# Designing a minibinder for a beta-lactamase hydrolase-like protein

The target is the beta-lactamase hydrolase-like protein phosphatase-like domain-containing protein from Betaproteobacteria.

Target sequence: MKINKINEEISVSEQINVDDLKIIKDAGFNTIICNRPDNESADQTPQEIIKSAAESVGLNYSFIPIFPGQFTQQAVDEFNEIFLEKENGPIFAYCRTGTRSCTLWALANRDKMSGNEIVEQAKGAGYDLSQLFL

Starting binder: NRRFKHPPTKEDKAELRAEFPQLSEDLVTKMSALIQELKQTDSGKEIERIENQMDVVQGNFYYTSQNIFSLLARN

Modelled complex:
């Protein structure tokens, strides 16, 4: 598992497993956001199992599933409720590859950052969002 | 709300068909190019890259649609 840092407030990742939660906690994160719906892959650890593992090491957990192609205002609002509360940070968000998590962050922050700055921070984390705001 | 891979568009009482079809044409062009690229590859890493780009393009549709609805709500 690789921690792809966007900035001091959030990092994103591909699918994680139970053994990753202690590593994430020890790296200084306070909150896990799961953006991956269950059952996208046969070998996917269910979100409920990740939730239990996160809570057992003292991480906050939220489930905000993003089905492919289904970004919604509800998901953006739920993300912002967590992201804007400083005591929840730093945030670790994941989906299958991290792309949906990174895109959700980008959509939630568009009114607070320029599109160019968002795309550059995403690029520094390894994600190509150049088509997002065109 | 369905993905834009050949679904019927859900009619929401939106009355900006001239603006909406133009934005949809750009997205359909981007999506069609990604679909053609996907058909020409059997590499797992290339499939993953293409699928990720499809998610980003669909995020563009969400972003564009919210801006249009925000402008309508202000009038």

Every structure and binding outcome here is a computed prediction, and none has been measured.

## 1. E to D at position 48

With E to D at position 48 in place, the binder is predicted to roughly match the starting design, which remains our reference. E48, on the binder's second helix, forms a salt bridge with the target's R96 and rests against T97. The shorter aspartate gives up T97 but keeps the bridge, suggesting that charge matters more here than reach.

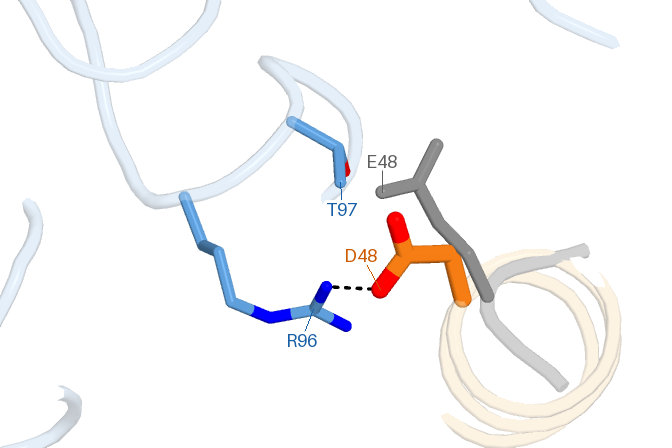
E to D at position 48 near R96 and T97, with the old side chain in gray, the new one in orange and target residues in blue. Only one of the repeated predictions is pictured each time, with dashes for its possible hydrogen bonds; the description keeps to bonds found in a majority of the models.

## 2. N to D at position 60

The predicted effect of N to D at position 60 is reduced target engagement. N60, also on the second helix, hydrogen bonds to the target's backbone at Q131 and L134 and lies against L132. The candidate has no reliable pose to inspect, but aspartate cannot donate hydrogen bonds as asparagine does, and its charge would be unwelcome beside backbone carbonyls.

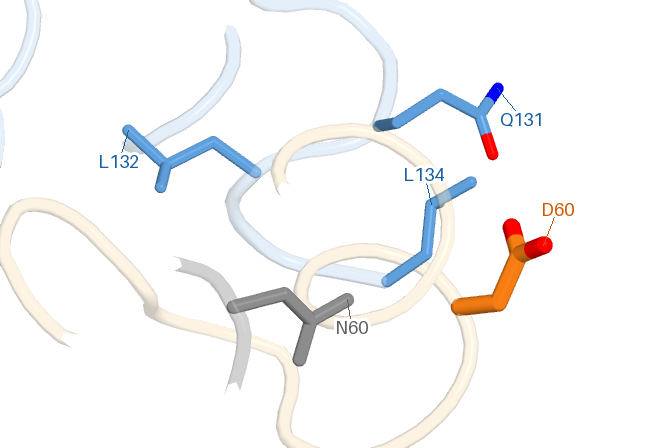
N to D at position 60, overlaid on the reference pose beside the target's Q131, L132 and L134.

## 3. Y to D at position 63

Under Y to D at position 63, modelled binding is impaired. Y63, further along the same helix, lays its ring against the target's R110 and F133. An acid might seem a natural partner for arginine, yet no dependable pose emerges. Aspartate probably offers too little surface to replace the ring.

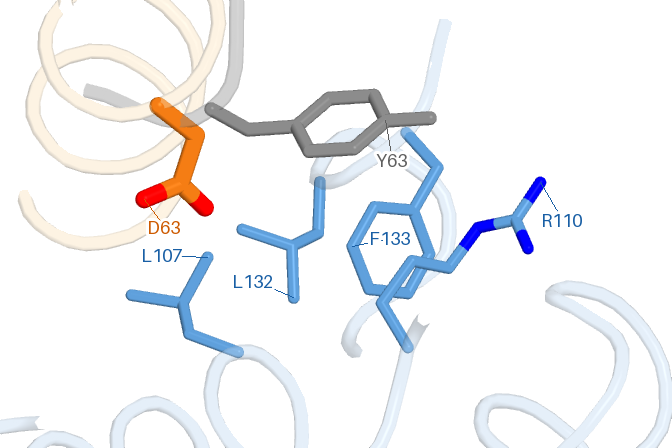
Y to D at position 63, overlaid on the reference pose near the target's R110 and F133.

## 4. D to W at position 55

There is reason to expect that D to W at position 55 makes binding weaker. The binder's D55 sits against R100, on a target helix, and forms a salt bridge with it. Tryptophan removes the charge and adds a large double ring, and the candidate's placement becomes uncertain. Crowding is a plausible cause, though this substitution cannot separate size from charge.

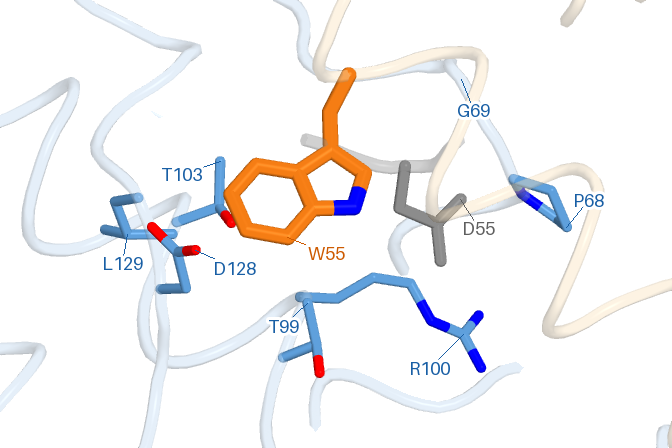
D to W at position 55, with target residues including T99, R100 and T103.

## 5. G to F at position 59

G to F at position 59 is expected to weaken binding. G59, in the binder's second helix, only grazes the target's F71, L107 and L132. Those hydrophobic neighbors look inviting for phenylalanine, but the candidate finds no convincing pose. Having no side chain may be what lets the helix lie close to the target here.

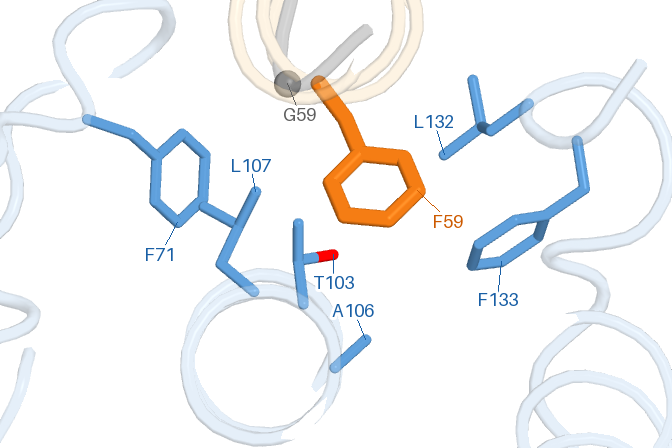
G to F at position 59, among target residues including F71, L107 and L132.

## 6. Y to T at position 62

With Y to T at position 62, the binder is predicted to underperform the reference. Y62 spreads across a target patch made of F71, T72, Q73, V76 and L107, and hydrogen bonds to Q73. The threonine candidate cannot be placed with confidence. It still has a hydroxyl, but its short side chain would likely leave much of that patch uncovered.

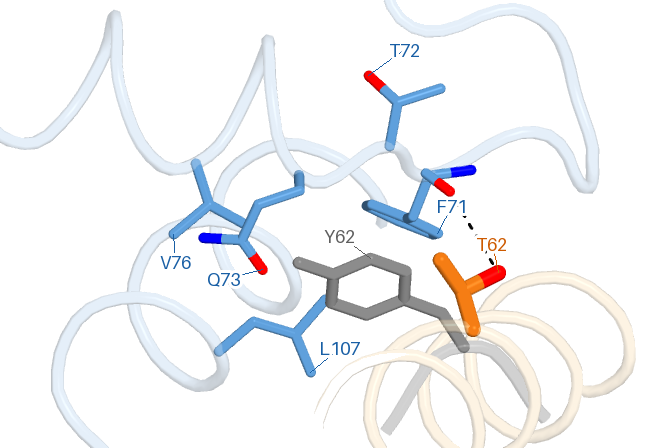
Y to T at position 62, facing the target's F71, T72, Q73, V76 and L107.

## 7. V to T at position 56

For V to T at position 56, predicted engagement is lower than the reference's. The binder's V56 nestles against L129, Q131 and L132 in the target's final loop. Threonine has almost the same shape, with a hydroxyl replacing a methyl, yet the pose becomes unreliable. The likely cost is burying a polar group between leucines.

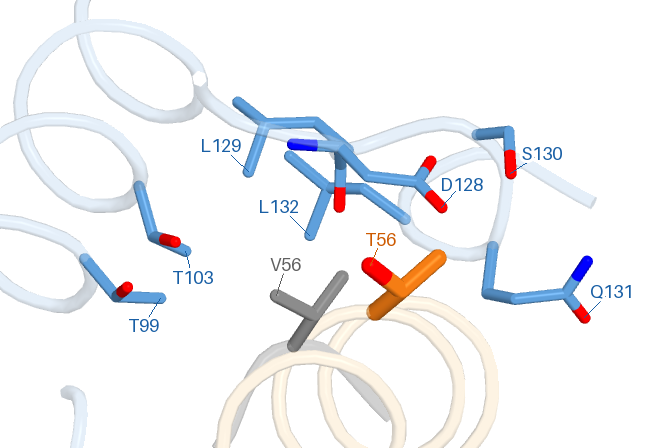
V to T at position 56, overlaid on the reference pose near the target's L129, Q131 and L132.

## 8. R to Q at position 3

Under R to Q at position 3, predicted binding is roughly preserved. R3 lies in a loop near the binder's N-terminus and has no lasting contact with the target, so little change is unsurprising. The candidate's pose is uncertain, however, which makes the tie tentative. The reference keeps R3.

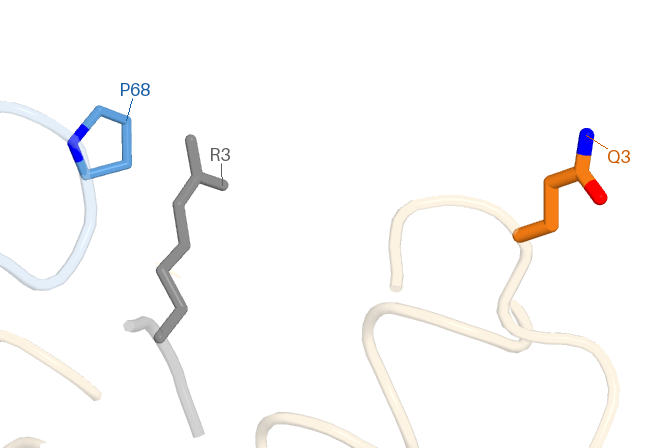
R to Q at position 3, overlaid on the reference pose, with the target's P68.

## 9. K to H at position 30

The prediction for K to H at position 30 is weaker binding. K30 belongs to the binder's first helix and merely brushes the target's Q131. Histidine is shorter and mostly uncharged, and the candidate has no trustworthy pose. So faint an original contact does not explain the loss.

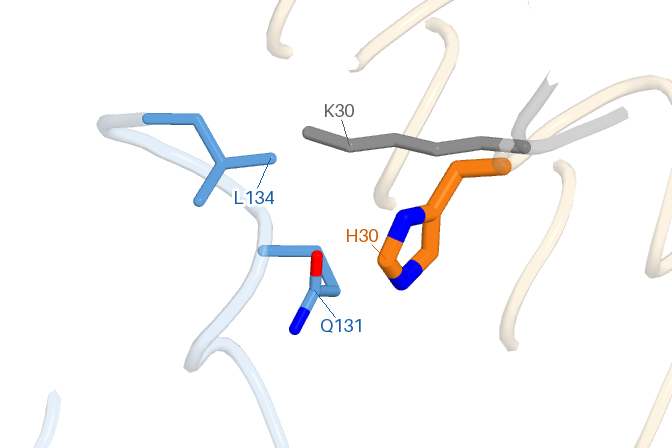
K to H at position 30, near the target's Q131 and L134.

## 10. Y to E at position 63

Y to E at position 63 is expected to reduce binding. Glutamate has more reach toward the target's R110 than aspartate had, but the pose is again unresolved. With both acids faring poorly, the inference is that R110 and F133 prefer a broad ring to a negative charge.

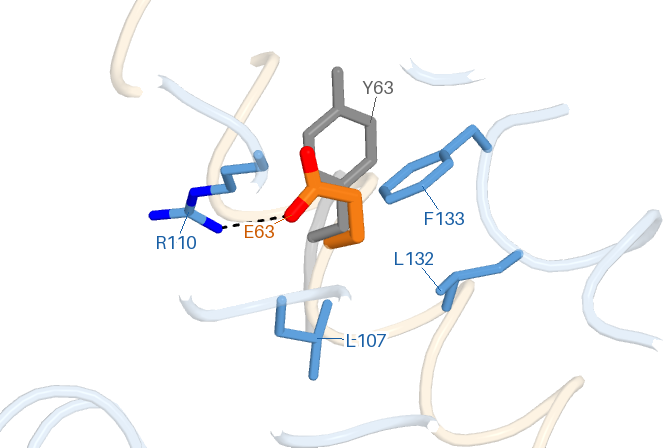
Y to E at position 63, with the target's L107, R110, L132 and F133.

## 11. E to W at position 48

With E to W at position 48 in place, the binder falls below the reference in predicted binding. Tryptophan cannot reproduce E48's salt bridge to the target's R96, and no clear pose emerges. Since aspartate was tolerated, this position seems to suit an acid, though the ring's bulk may also hurt.

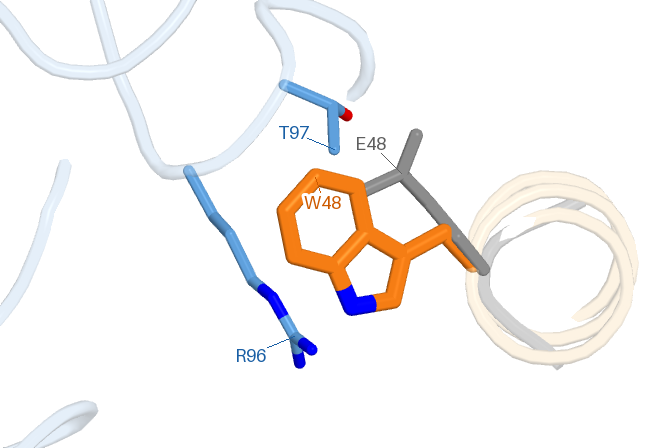
E to W at position 48, beside the target's R96 and T97.

## 12. D to T at position 55

The modelled effect of D to T at position 55 is a large improvement in target engagement. The salt bridge to the target's R100 disappears, but T55 still lies against that arginine and now also meets F71 and T99. A compact, neutral side chain with a methyl group seems to suit this partly hydrophobic spot better than a charge. That also points to bulk as tryptophan's problem. This candidate becomes the reference.

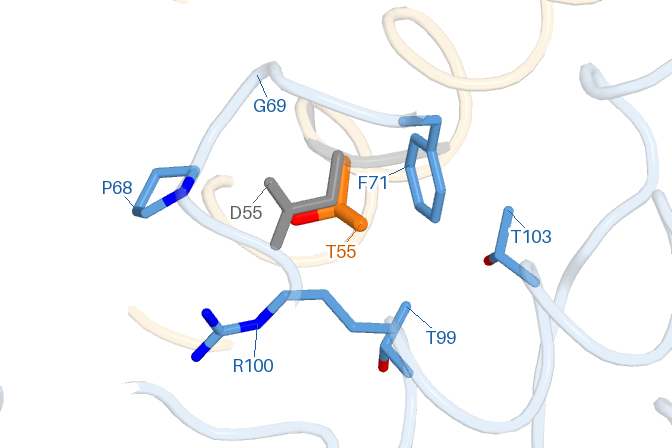
D to T at position 55, among target residues including F71, T99 and R100.

## 13. N to D at position 52

Under N to D at position 52, binding is predicted to suffer. The binder's N52 hydrogen bonds to and packs against the target's T97 and T99. D52 keeps all of this and adds a salt bridge to R96, while the binder's K30 settles against Q131. The contacts therefore do not account for the decline. One possibility is that another acid near the binder's E48 and E51 costs more than its bridge returns.

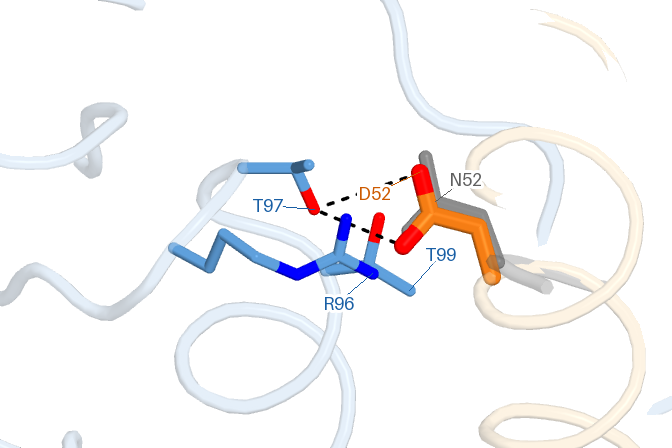
N to D at position 52, with the target's R96, T97 and T99.

## 14. Y to L at position 62

There is reason to expect that Y to L at position 62 makes binding much weaker. Leucine is hydrophobic, like the target's F71, V76 and L107 that Y62 covers, but the candidate has no dependable pose. Taken with the threonine result, this suggests that the patch needs the reach and flat face of a ring.

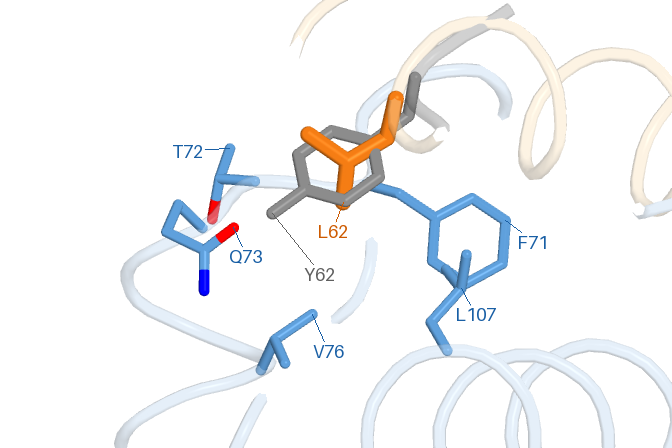
Y to L at position 62, facing the target's F71, T72, Q73, V76 and L107.

## 15. T to Y at position 55

T to Y at position 55 is expected to weaken binding sharply. T55 fits against the target's F71, T99 and R100, whereas the tyrosine candidate cannot be reliably positioned. Tyrosine retains a hydroxyl but, like tryptophan, brings a large ring. The site appears to have room only for something small.

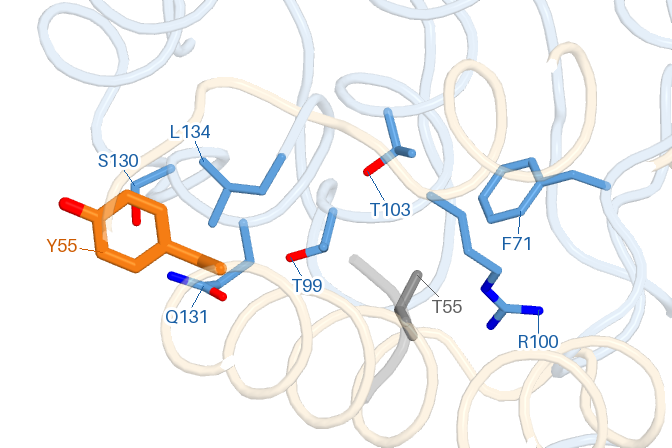
T to Y at position 55, overlaid on the reference pose near the target's F71, T99 and R100.

## 16. N to I at position 60 and T to V at position 64

With N to I at position 60 and T to V at position 64, the binder is predicted to fall far short of the reference. I60 still touches the target's L132 but cannot make N60's hydrogen bond to the Q131 backbone. V64 loses T64's faint contact with L134.

The pose also shifts. The binder's Q53, T55 and V57 pick up the target's D128, P68 and Q131, respectively, but E51 loses its bridge to R96, and T55 leaves F71 and T99. A lost backbone anchor would fit the earlier aspartate result at position 60, although neither substitution is tested alone.

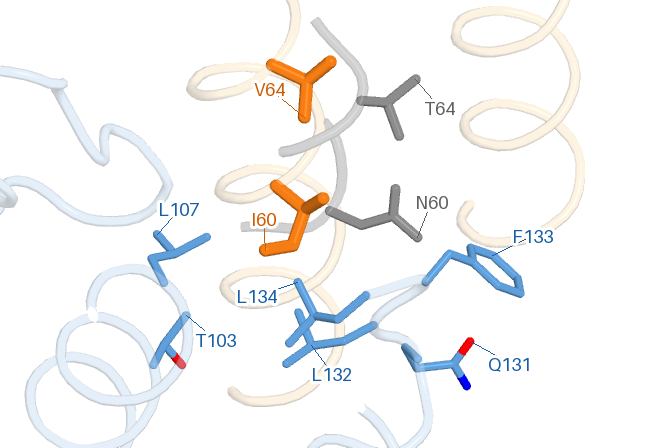
N to I at position 60 and T to V at position 64, near the target's Q131, L132, F133 and L134.

## 17. E to D at position 48 and Y to F at position 62

For E to D at position 48 together with Y to F at position 62, predicted engagement is improved. In the current reference, E48 only rests against the target's T97, while D48 forms a salt bridge with R96. F62 gives up the hydrogen bond to Q73 but covers the same patch as tyrosine, so the hydroxyl looks dispensable.

D48 alone made little difference earlier, but that was before T55 arrived, so the gain cannot be assigned to either substitution. Both carry forward into the new reference.

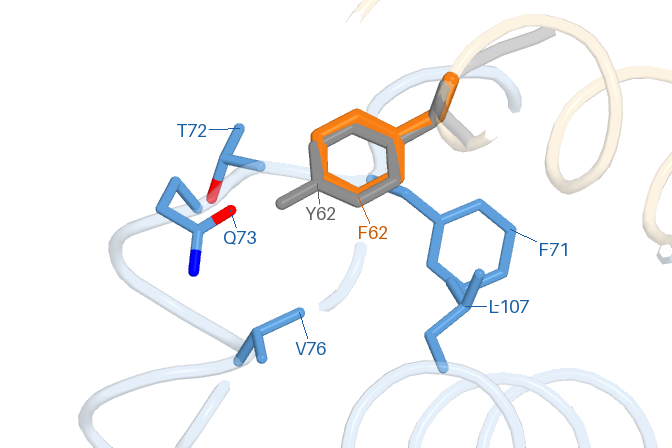
Y to F at position 62, with the target's F71, T72, Q73, V76 and L107.

## 18. Q to M at position 58

Under Q to M at position 58, modelled binding is improved. The binder's Q58 lies against G69 in a target loop and hydrogen bonds to its backbone. M58 keeps the packing without the bond. Methionine may be easier to shield from water here, though the contacts alone do not explain the gain. The substitution is kept.

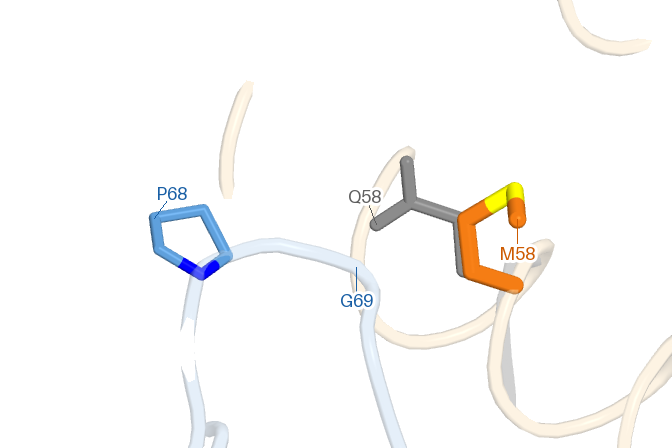
Q to M at position 58, beside the target's P68 and G69.

## What this target wants from a binder

The best design is the last candidate, which carries D48, T55, M58 and F62. It is predicted to bind far better than the starting design, and its interface is modelled with confidence.

Final binder: NRRFKHPPTKEDKAELRAEFPQLSEDLVTKMSALIQELKQTDSGKEIDRIENQMTVVMGNFFYTSQNIFSLLARN

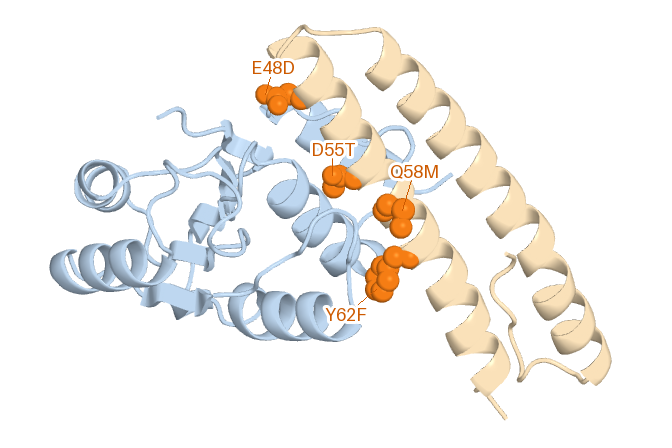
The final complex, with the target in pale blue, the binder in pale orange and the side chains that differ from the start as orange spheres.

The binder's second helix carries the interface. At one end, the predictions favor acids at positions 48 and 51 to pair with the target's R96, followed by neutral N52 to hydrogen bond with T97 and T99.

In the middle, they favor a close fit. Small, uncharged T55 against the target's F71, T99 and R100 gives the largest predicted gain. Nonpolar V56 suits L129 and L132, M58 lies over G69, and position 59 does better as glycine than as phenylalanine.

At the far end, they favor N60, whose amide hydrogen bonds to the backbone of the target's final loop, and aromatic rings at positions 62 and 63. F62 covers the patch around the target's F71, V76 and L107, while Y63 packs against R110 and F133 and, in the final model, hydrogen bonds to R110.

The predictions argue against large rings at binder positions 48, 55 and 59, acids at 52, 60 and 63, a polar group at 56, smaller nonaromatic residues at 62, and histidine at 30. A nearby target arginine is not reason enough to add an acid: across much of this surface, the models favor a well-fitting neutral side chain.